User: The target is a bacterial NUDIX domain-containing protein.

Target sequence: MATPKHIVSAATIVLNDKNEILLIKGPKRGWEMPGGQVEEGESLKKAAIRETKEESGIDIEIVKFCGVFQNVSRYICNTLFLGKAVGGELTTSPESIEVGFFPIYQALEMVTWGNFKQRIEYCLNDHLHPFCVEF

Starting binder sequence: SNDAGYPPLERAMRESARAVAADEGIELSEEEFEQLMSLVRAYNQGVPKEAIAEQAAGFPEAVQRAYRAFIEEIESR

A model of the two together, with the target as the first chain:
């Protein structure tokens, strides 16, 4: 009998000194926060930093753990962090055909799919931390 | 073929649907693409997946495959 498998992801709401949010635009999912699957042997924080760098070119420091958005039926544990931009240069990648920092109100209108808007809102609301949202 | 005339949200949904179908090598006629979009809109509006699956069952297999691939991509996070 095989051990149950879950996908763990790490995604980050990254803010710069102007309090703008980092978004990446994928060819298939459109605008979203940077993030991706945690590799075997990789910590959640390392994955958050690595994915942000790979998809946007931005170096970050992790500010705090915010919570989890669990996709129950798909066995996905999305861990969410708040991060601070500390360096690097905006750079596209094959997975992120556009990248940028946007005012929060604009970012909330740009994200298209699922509960991505809710994830941003929850990460920006300290009173909700830590959250565990199941969907 | 030209999605520029659609509202921003609809255009974003169509871009995503086209990109997923293309990545999976699924060719859709114009009619089939519009069938796919009816499923994608229902999903975005919160229609239960069982109801969407019933709707999809009446469409060509290529549409059903494209919809499943779309959901896999969108829910990969």
């Amino acid at each position: 009998m095989a051990t149950p498998k879950h996908i763990v992801s790490a995604a980050t709401i990254v803010l710069n000194d102007k309090n703008e949010i980092l978004l990446i635009k994928g060819p298939k999912r459109g605008w979203e926060m940077p993030g991706g699957q945690v590799e075997e042997g990789e910590s959640l924080k390392k994955a958050a930093i690595r994915e942000t760098k790979e998809e946007s070119g931005i170096d970050i420091e992790i500010v705090k753990f915010c919570g989890v958005f669990q996709n129950v039926s798909r066995y996905i544990c999305n861990t969410l962090f708040l991060g601070k931009a500390v360096g690097g240069e905006l750079t596209t990648s094959p997975e992120s055909i556009e990248v940028g920092f946007f005012p929060i109100y604009q970012a909330l209108e740009m994200v298209t799919w699922g509960n991505f808007k809710q994830r941003i809102e929850y990460c920006l609301n300290d009173h909700l931390h830590p959250f565990c949202v199941e969907f | 073929s030209n999605d520029a005339g659609y509202p921003p949200l609809e255009r974003a949904m169509r871009e995503s649907a086209r990109a997923v179908a293309a990545d999976e090598g699924i060719e859709l006629s114009e009619e089939e693409f519009e069938q796919l979009m009816s499923l994608v809109r229902a999903y975005n509006q919160g229609v239960p997946k069982e109801a969407i699956a019933e709707q999809a069952a009446g469409f060509p297999e290529a549409v059903q495959r494209a919809y499943r691939a779309f959901i896999e991509e969108i829910e990969s996070r």

All structures and binding outcomes here are computed, and none has been checked by experiment.

The first variant combines p.Phe70Trp in the binder's fourth helix with p.Arg77His at its C-terminus. How does it compare with the starting design, our reference?

Expert: Predicted binding is essentially unchanged, so the reference stays. Trp70 lies against target Trp113, as Phe70 does. His77 gives up arginine's hydrogen bond to the backbone of target Gly35, but it hydrogen-bonds to target Arg29 and no longer brings a full positive charge near it. Gains and losses may cancel.

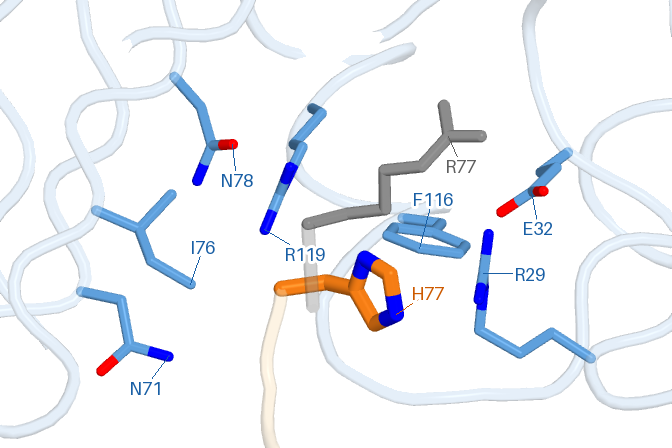
The p.Arg77His site with target Arg29, Asn71, Phe116 and Arg119, showing the old side chain in gray, the new one in orange and target residues in blue. Dashes in these pictures mark polar contacts in a single prediction; only those that persist from model to model count as bonds in the text.

User: What about p.Leu9Met, in the first helix, with p.Glu72Arg, in the fourth?

Expert: The modelled interface is about as good as before, and neither is kept. Leucine and methionine both only graze target Thr112. Arg72 loses glutamate's salt bridge to target Arg74 and makes little contact with it, which suggests that this bridge is dispensable.

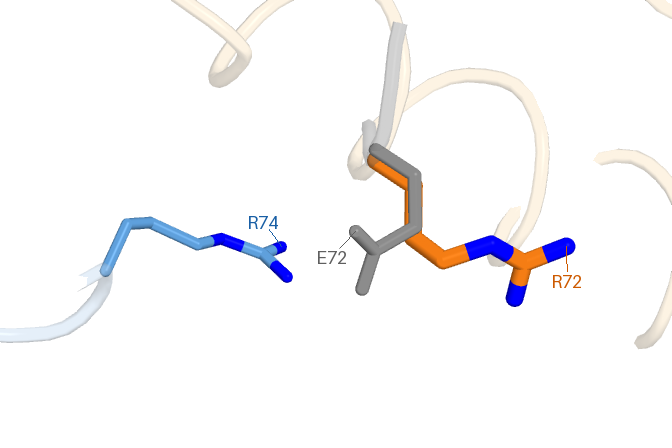
The p.Glu72Arg site beside target Arg74.

User: And p.Glu75Gln, near the end of the fourth helix?

Expert: Predicted binding is again unchanged, so Glu75 remains. Gln75 still rests against target Arg74, replacing the salt bridge with a hydrogen bond, and its backbone bonds to target Asn71. A neutral polar group of similar size appears to serve as well as the acid.

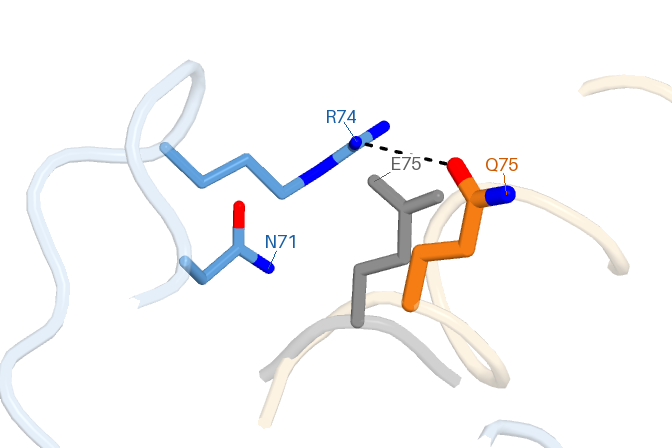
The p.Glu75Gln site with target Asn71 and Arg74.

User: How does p.Ile71Pro fare together with p.Glu72Arg?

Expert: This variant is expected to be a much weaker binder and is dropped. In the reference, Ile71 brushes target Arg74 and Glu72 pairs with it, but the variant cannot be placed reliably on the target. Since Arg72 is tolerated in the earlier pair, proline is the likelier cause: it lacks the backbone NH a helix needs and may distort the fourth helix.

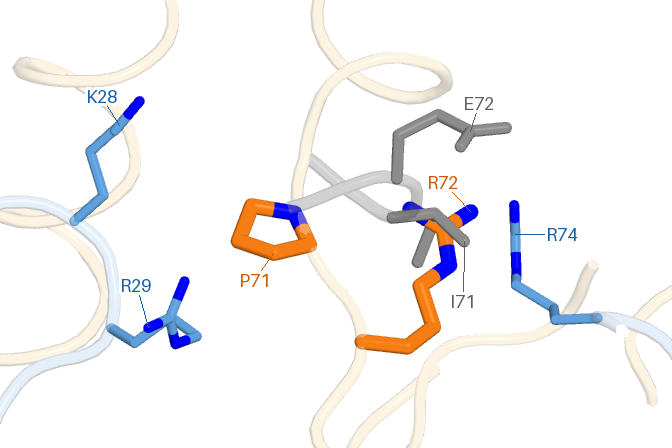
The p.Ile71Pro and p.Glu72Arg sites, overlaid on the reference pose, with target Lys28, Arg29 and Arg74.

User: What happens with p.Asp23Glu, in the first helix, plus p.Glu75Tyr?

Expert: Predicted binding is reduced, so the reference holds. Glu23 preserves the salt bridge to target Lys28. Tyr75 touches target Arg74 and Phe135 but loses the salt bridge to Arg74, without the replacement hydrogen bond that glutamine makes. That may be the cost, though the two substitutions cannot be separated.

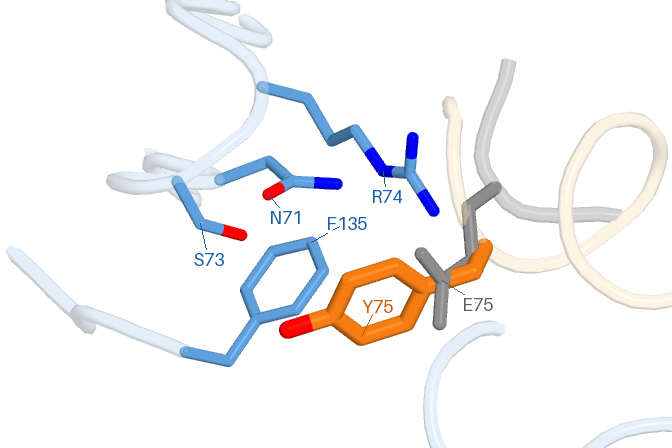
The p.Glu75Tyr site with target Asn71, Arg74 and Phe135.

User: What does p.Ile71Ala do?

Expert: The modelled interface improves, and this becomes the reference. Alanine, like isoleucine, hardly reaches target Arg74, so the differences lie elsewhere. Binder Asn44 gains hydrogen bonds to the backbone of target Thr112 and Gly114, and binder Leu9 settles against Thr112. Meanwhile, binder Ser16 loses its hydrogen bond to target Trp113, and binder Glu72 its salt bridge. Small, helix-favoring alanine may let the binder seat itself a little differently.

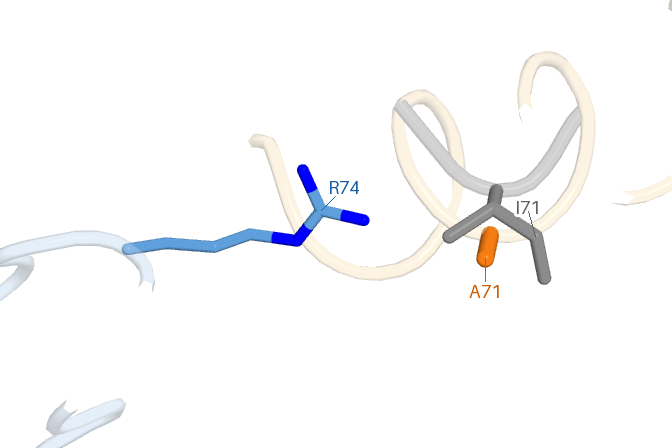
The p.Ile71Ala site near target Arg74.

User: With Ala71 in place, what about p.Ala12Pro in the first helix?

Expert: The modelled interface deteriorates, so Ala12 stays. Proline still contacts target Thr112, but binder Asn44 loses its bond to that residue's backbone. Proline may bend the helix enough to disturb the neighboring contacts.

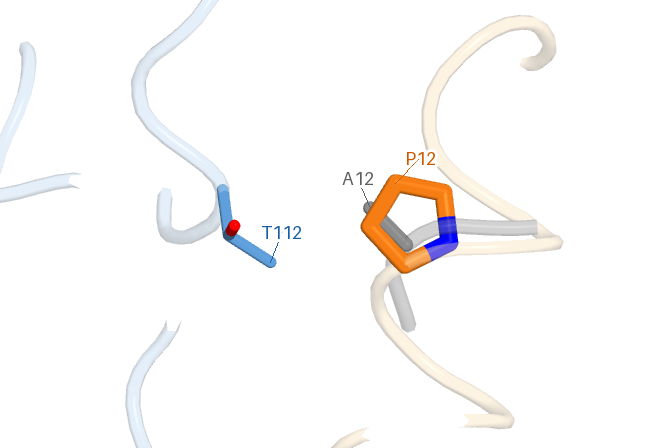
The p.Ala12Pro site beside target Thr112.

User: And p.Asp23Trp, further along that helix?

Expert: Predicted binding is sharply reduced, and the substitution is discarded. Tryptophan touches target Lys28 but cannot form aspartate's salt bridge. Binder Asn44 also loses both bonds to the target backbone, and binder Ile74 leaves target Phe116. The lost charge, the added bulk or both seem to unsettle the wider interface.

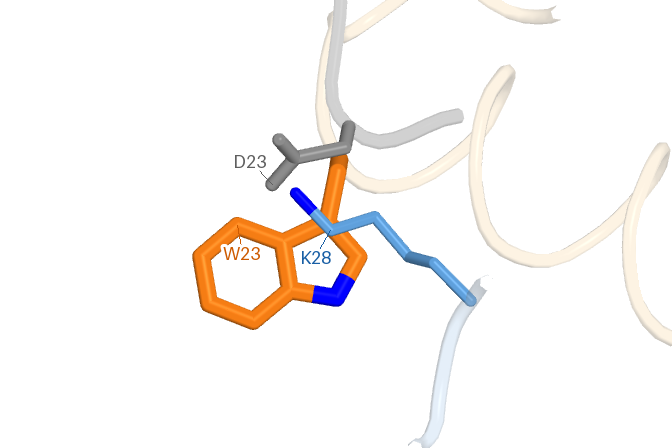
The p.Asp23Trp site beside target Lys28.

User: What is the effect of p.Glu73Trp, in the fourth helix?

Expert: A far weaker binder is expected, so Glu73 is retained. The glutamate lies against target Lys28 and Arg29 and forms salt bridges with both, whereas the tryptophan variant has no dependable predicted placement. This positively charged loop probably needs an acidic partner and may have no room for a large ring.

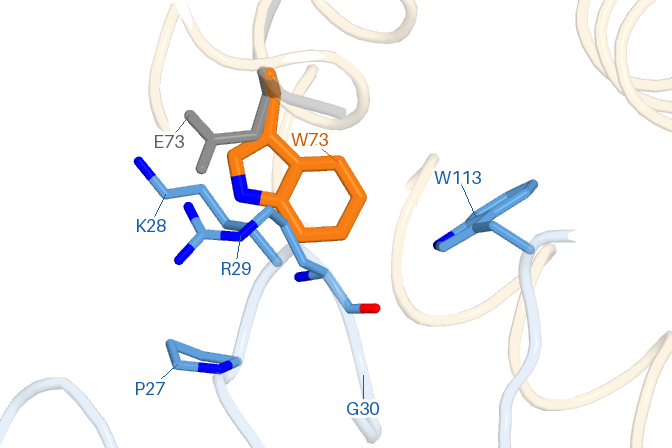
The p.Glu73Trp site, overlaid on the reference pose, with target Lys28, Arg29 and Trp113.

User: What about p.Asn44Gln, in the second helix?

Expert: Predicted binding is reduced, and Asn44 stays. Gln44 keeps the contact with target Trp113 but makes neither hydrogen bond to the backbone of target Thr112 and Gly114. Binder Leu9 and Ala12 also come away from Thr112, and binder Ile74 from target Phe116. The amide is the same, so one extra methylene probably puts it out of position.

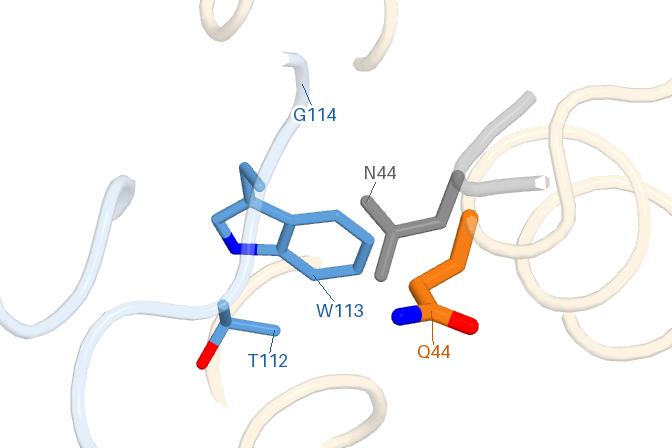
The p.Asn44Gln site with target Thr112, Trp113 and Gly114.

User: How does p.Ser16Phe, in the first helix, turn out?

Expert: The modelled interface deteriorates severely, so the reference is kept. Ser16 hydrogen-bonds to the backbone of target Lys28 while touching target Trp113. With phenylalanine, the binder's position becomes uncertain. The ring cannot make that bond and is probably too large for the space between the two target loops.

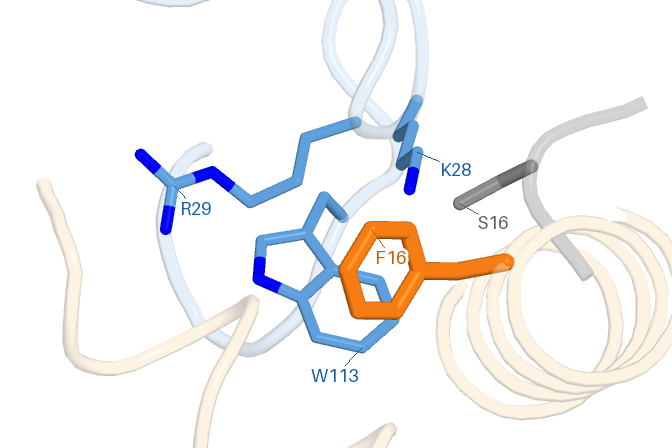
The p.Ser16Phe site, overlaid on the reference pose, with target Lys28, Arg29 and Trp113.

User: What comes of p.Leu36Phe, in the second helix, with p.Phe70Leu?

Expert: This variant is expected to be a stronger binder, and both substitutions enter the reference. Position 36 has no consistent contact with the target as either residue, and Leu70 meets target Trp113 just as Phe70 does. The contacts do not explain the gain or show which substitution supplies it.

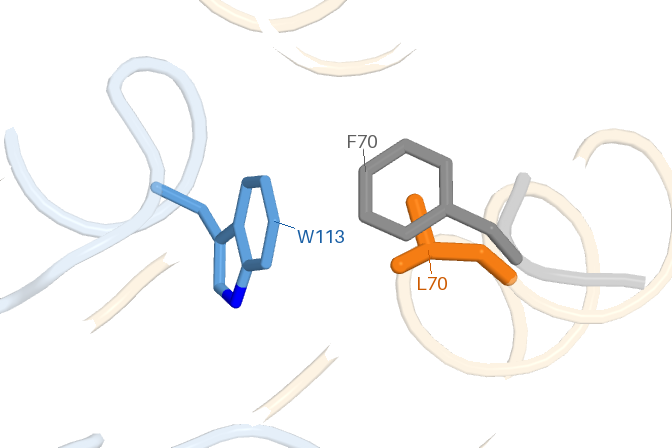
The p.Phe70Leu site beside target Trp113.

User: On that background, what about p.Ala12His with p.Glu75Tyr?

Expert: Predicted binding is greatly reduced, and neither is adopted. His12 touches target Thr112, as alanine does. Tyr75 again reaches target Phe135, but it gives up glutamate's salt bridge to target Arg74 and hydrogen bond to target Asn71. Binder Glu15 also loses its salt bridge to target Lys25. Tyr75 is suspect, having appeared in an earlier setback, but crowding by histidine could contribute.

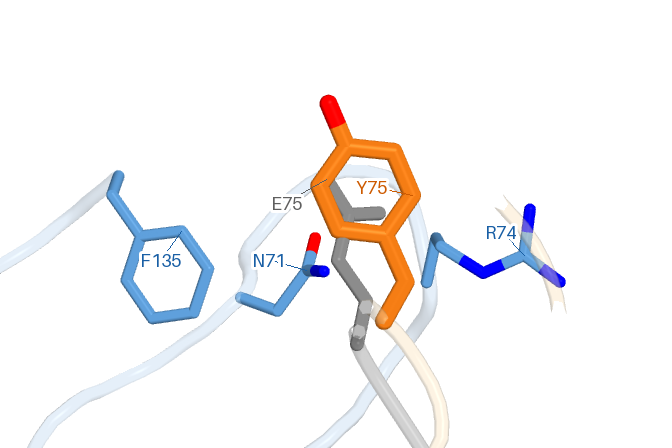
The p.Glu75Tyr site with target Asn71, Arg74 and Phe135.

User: And p.Ala12Gly with p.Tyr43Phe, in the second helix?

Expert: Predicted binding is improved, making this the new reference. Gly12 has less contact with target Thr112 than alanine, while neighboring binder Met13 now reaches it. Phe43 keeps tyrosine's contact with target Trp113, and binder Glu75 now bonds to target Asn71 through its backbone. Removing a methyl and a hydroxyl may allow a closer fit, but neither substitution can be credited alone.

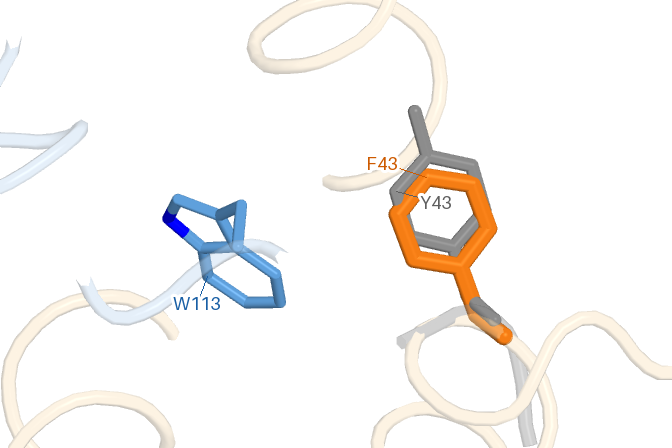
The p.Tyr43Phe site beside target Trp113.

User: What does p.Ser16Gln do alongside p.Arg77Asn?

Expert: The modelled interface deteriorates, so both are left out. Gln16 touches more of the target and hydrogen-bonds to its Thr112 and Trp113, but loses serine's bond to the target Lys28 backbone. In the current reference, Arg77 forms salt bridges with target Glu32 and Glu55, bonds to the backbone of target Gly35 and lies against target Phe116. The shorter, neutral Asn77 loses all of these. Either set of losses could outweigh the new contacts.

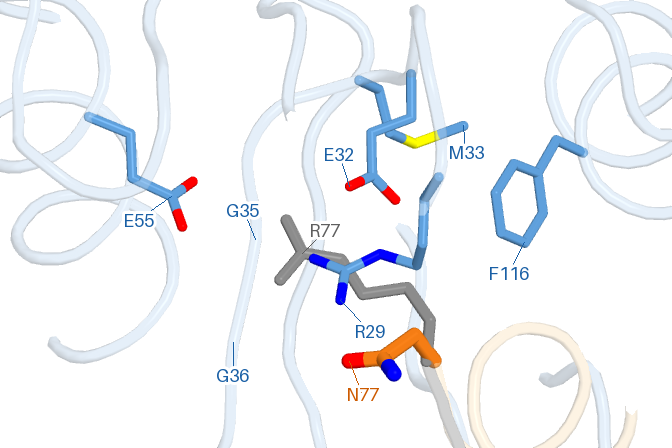
The p.Arg77Asn site with target Arg29, Glu32, Gly35, Glu55 and Phe116.

User: What about p.Leu70Asn with p.Glu73Tyr?

Expert: A much weaker binder is expected, and the reference stands. No trustworthy arrangement of the complex emerges. Polar asparagine replaces a hydrophobic partner of target Trp113, and tyrosine removes the acid that pairs with target Lys28 and Arg29. The latter echoes p.Glu73Trp, although both substitutions may do harm.

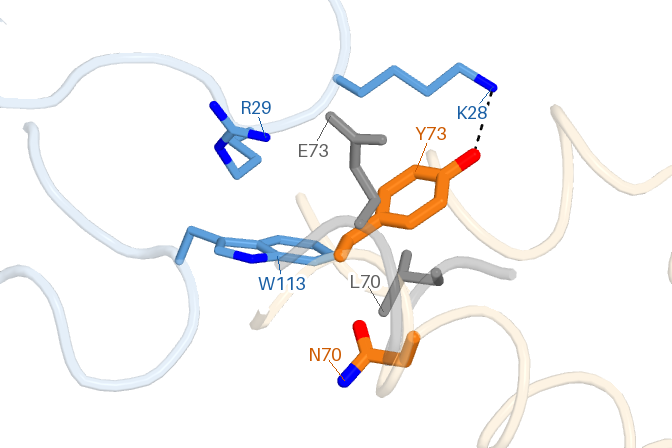
The p.Leu70Asn and p.Glu73Tyr sites, overlaid on the reference pose, with target Lys28, Arg29 and Trp113.

User: Which design is best overall, and what does this target want from a binder?

Expert: The best carries p.Ala12Gly, p.Leu36Phe, p.Tyr43Phe, p.Phe70Leu and p.Ile71Ala. Its interface is modelled with confidence, and its predicted binding is greatly improved over the start.

Final binder sequence: SNDAGYPPLERGMRESARAVAADEGIELSEEEFEQFMSLVRAFNQGVPKEAIAEQAAGFPEAVQRAYRALAEEIESR

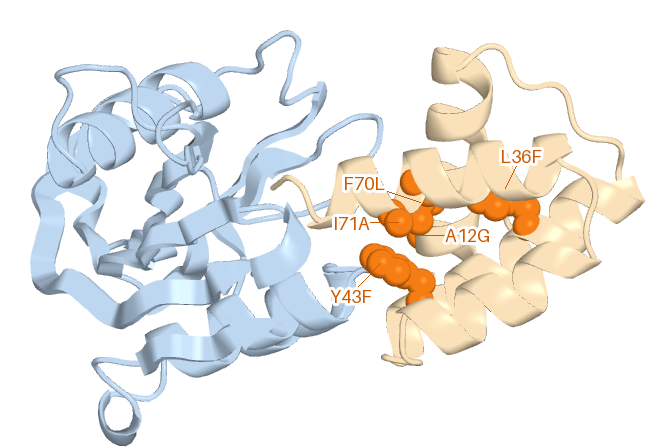
The whole final complex, with the target in pale blue, the binder in pale orange and the side chains that differ from the start as orange spheres.

The predictions favor a hydrophobic cradle for target Trp113, built from binder Met13, Val40, Phe43, Leu70 and Ile74. Beside it, they favor short polar side chains that bond to the target backbone: Asn44 to Thr112 and Gly114, and Ser16 to Lys28.

The target's basic residues appear to want acidic partners, above all binder Glu73 for Lys28 and Arg29, and Asp23 for Lys28, with Glu15 meeting Lys25. Target Arg74 seems less demanding, accepting glutamate or glutamine at binder position 75 and doing without a salt bridge from position 72. Binder Arg77 reaches target Glu32 and Glu55, though histidine is tolerated there in an early paired variant.

Small residues are favored at binder position 71 and, less certainly, at 12. The predictions argue against proline at either site, large aromatics at 16, 23 and 73, a longer amide at 44, and probably tyrosine at 75.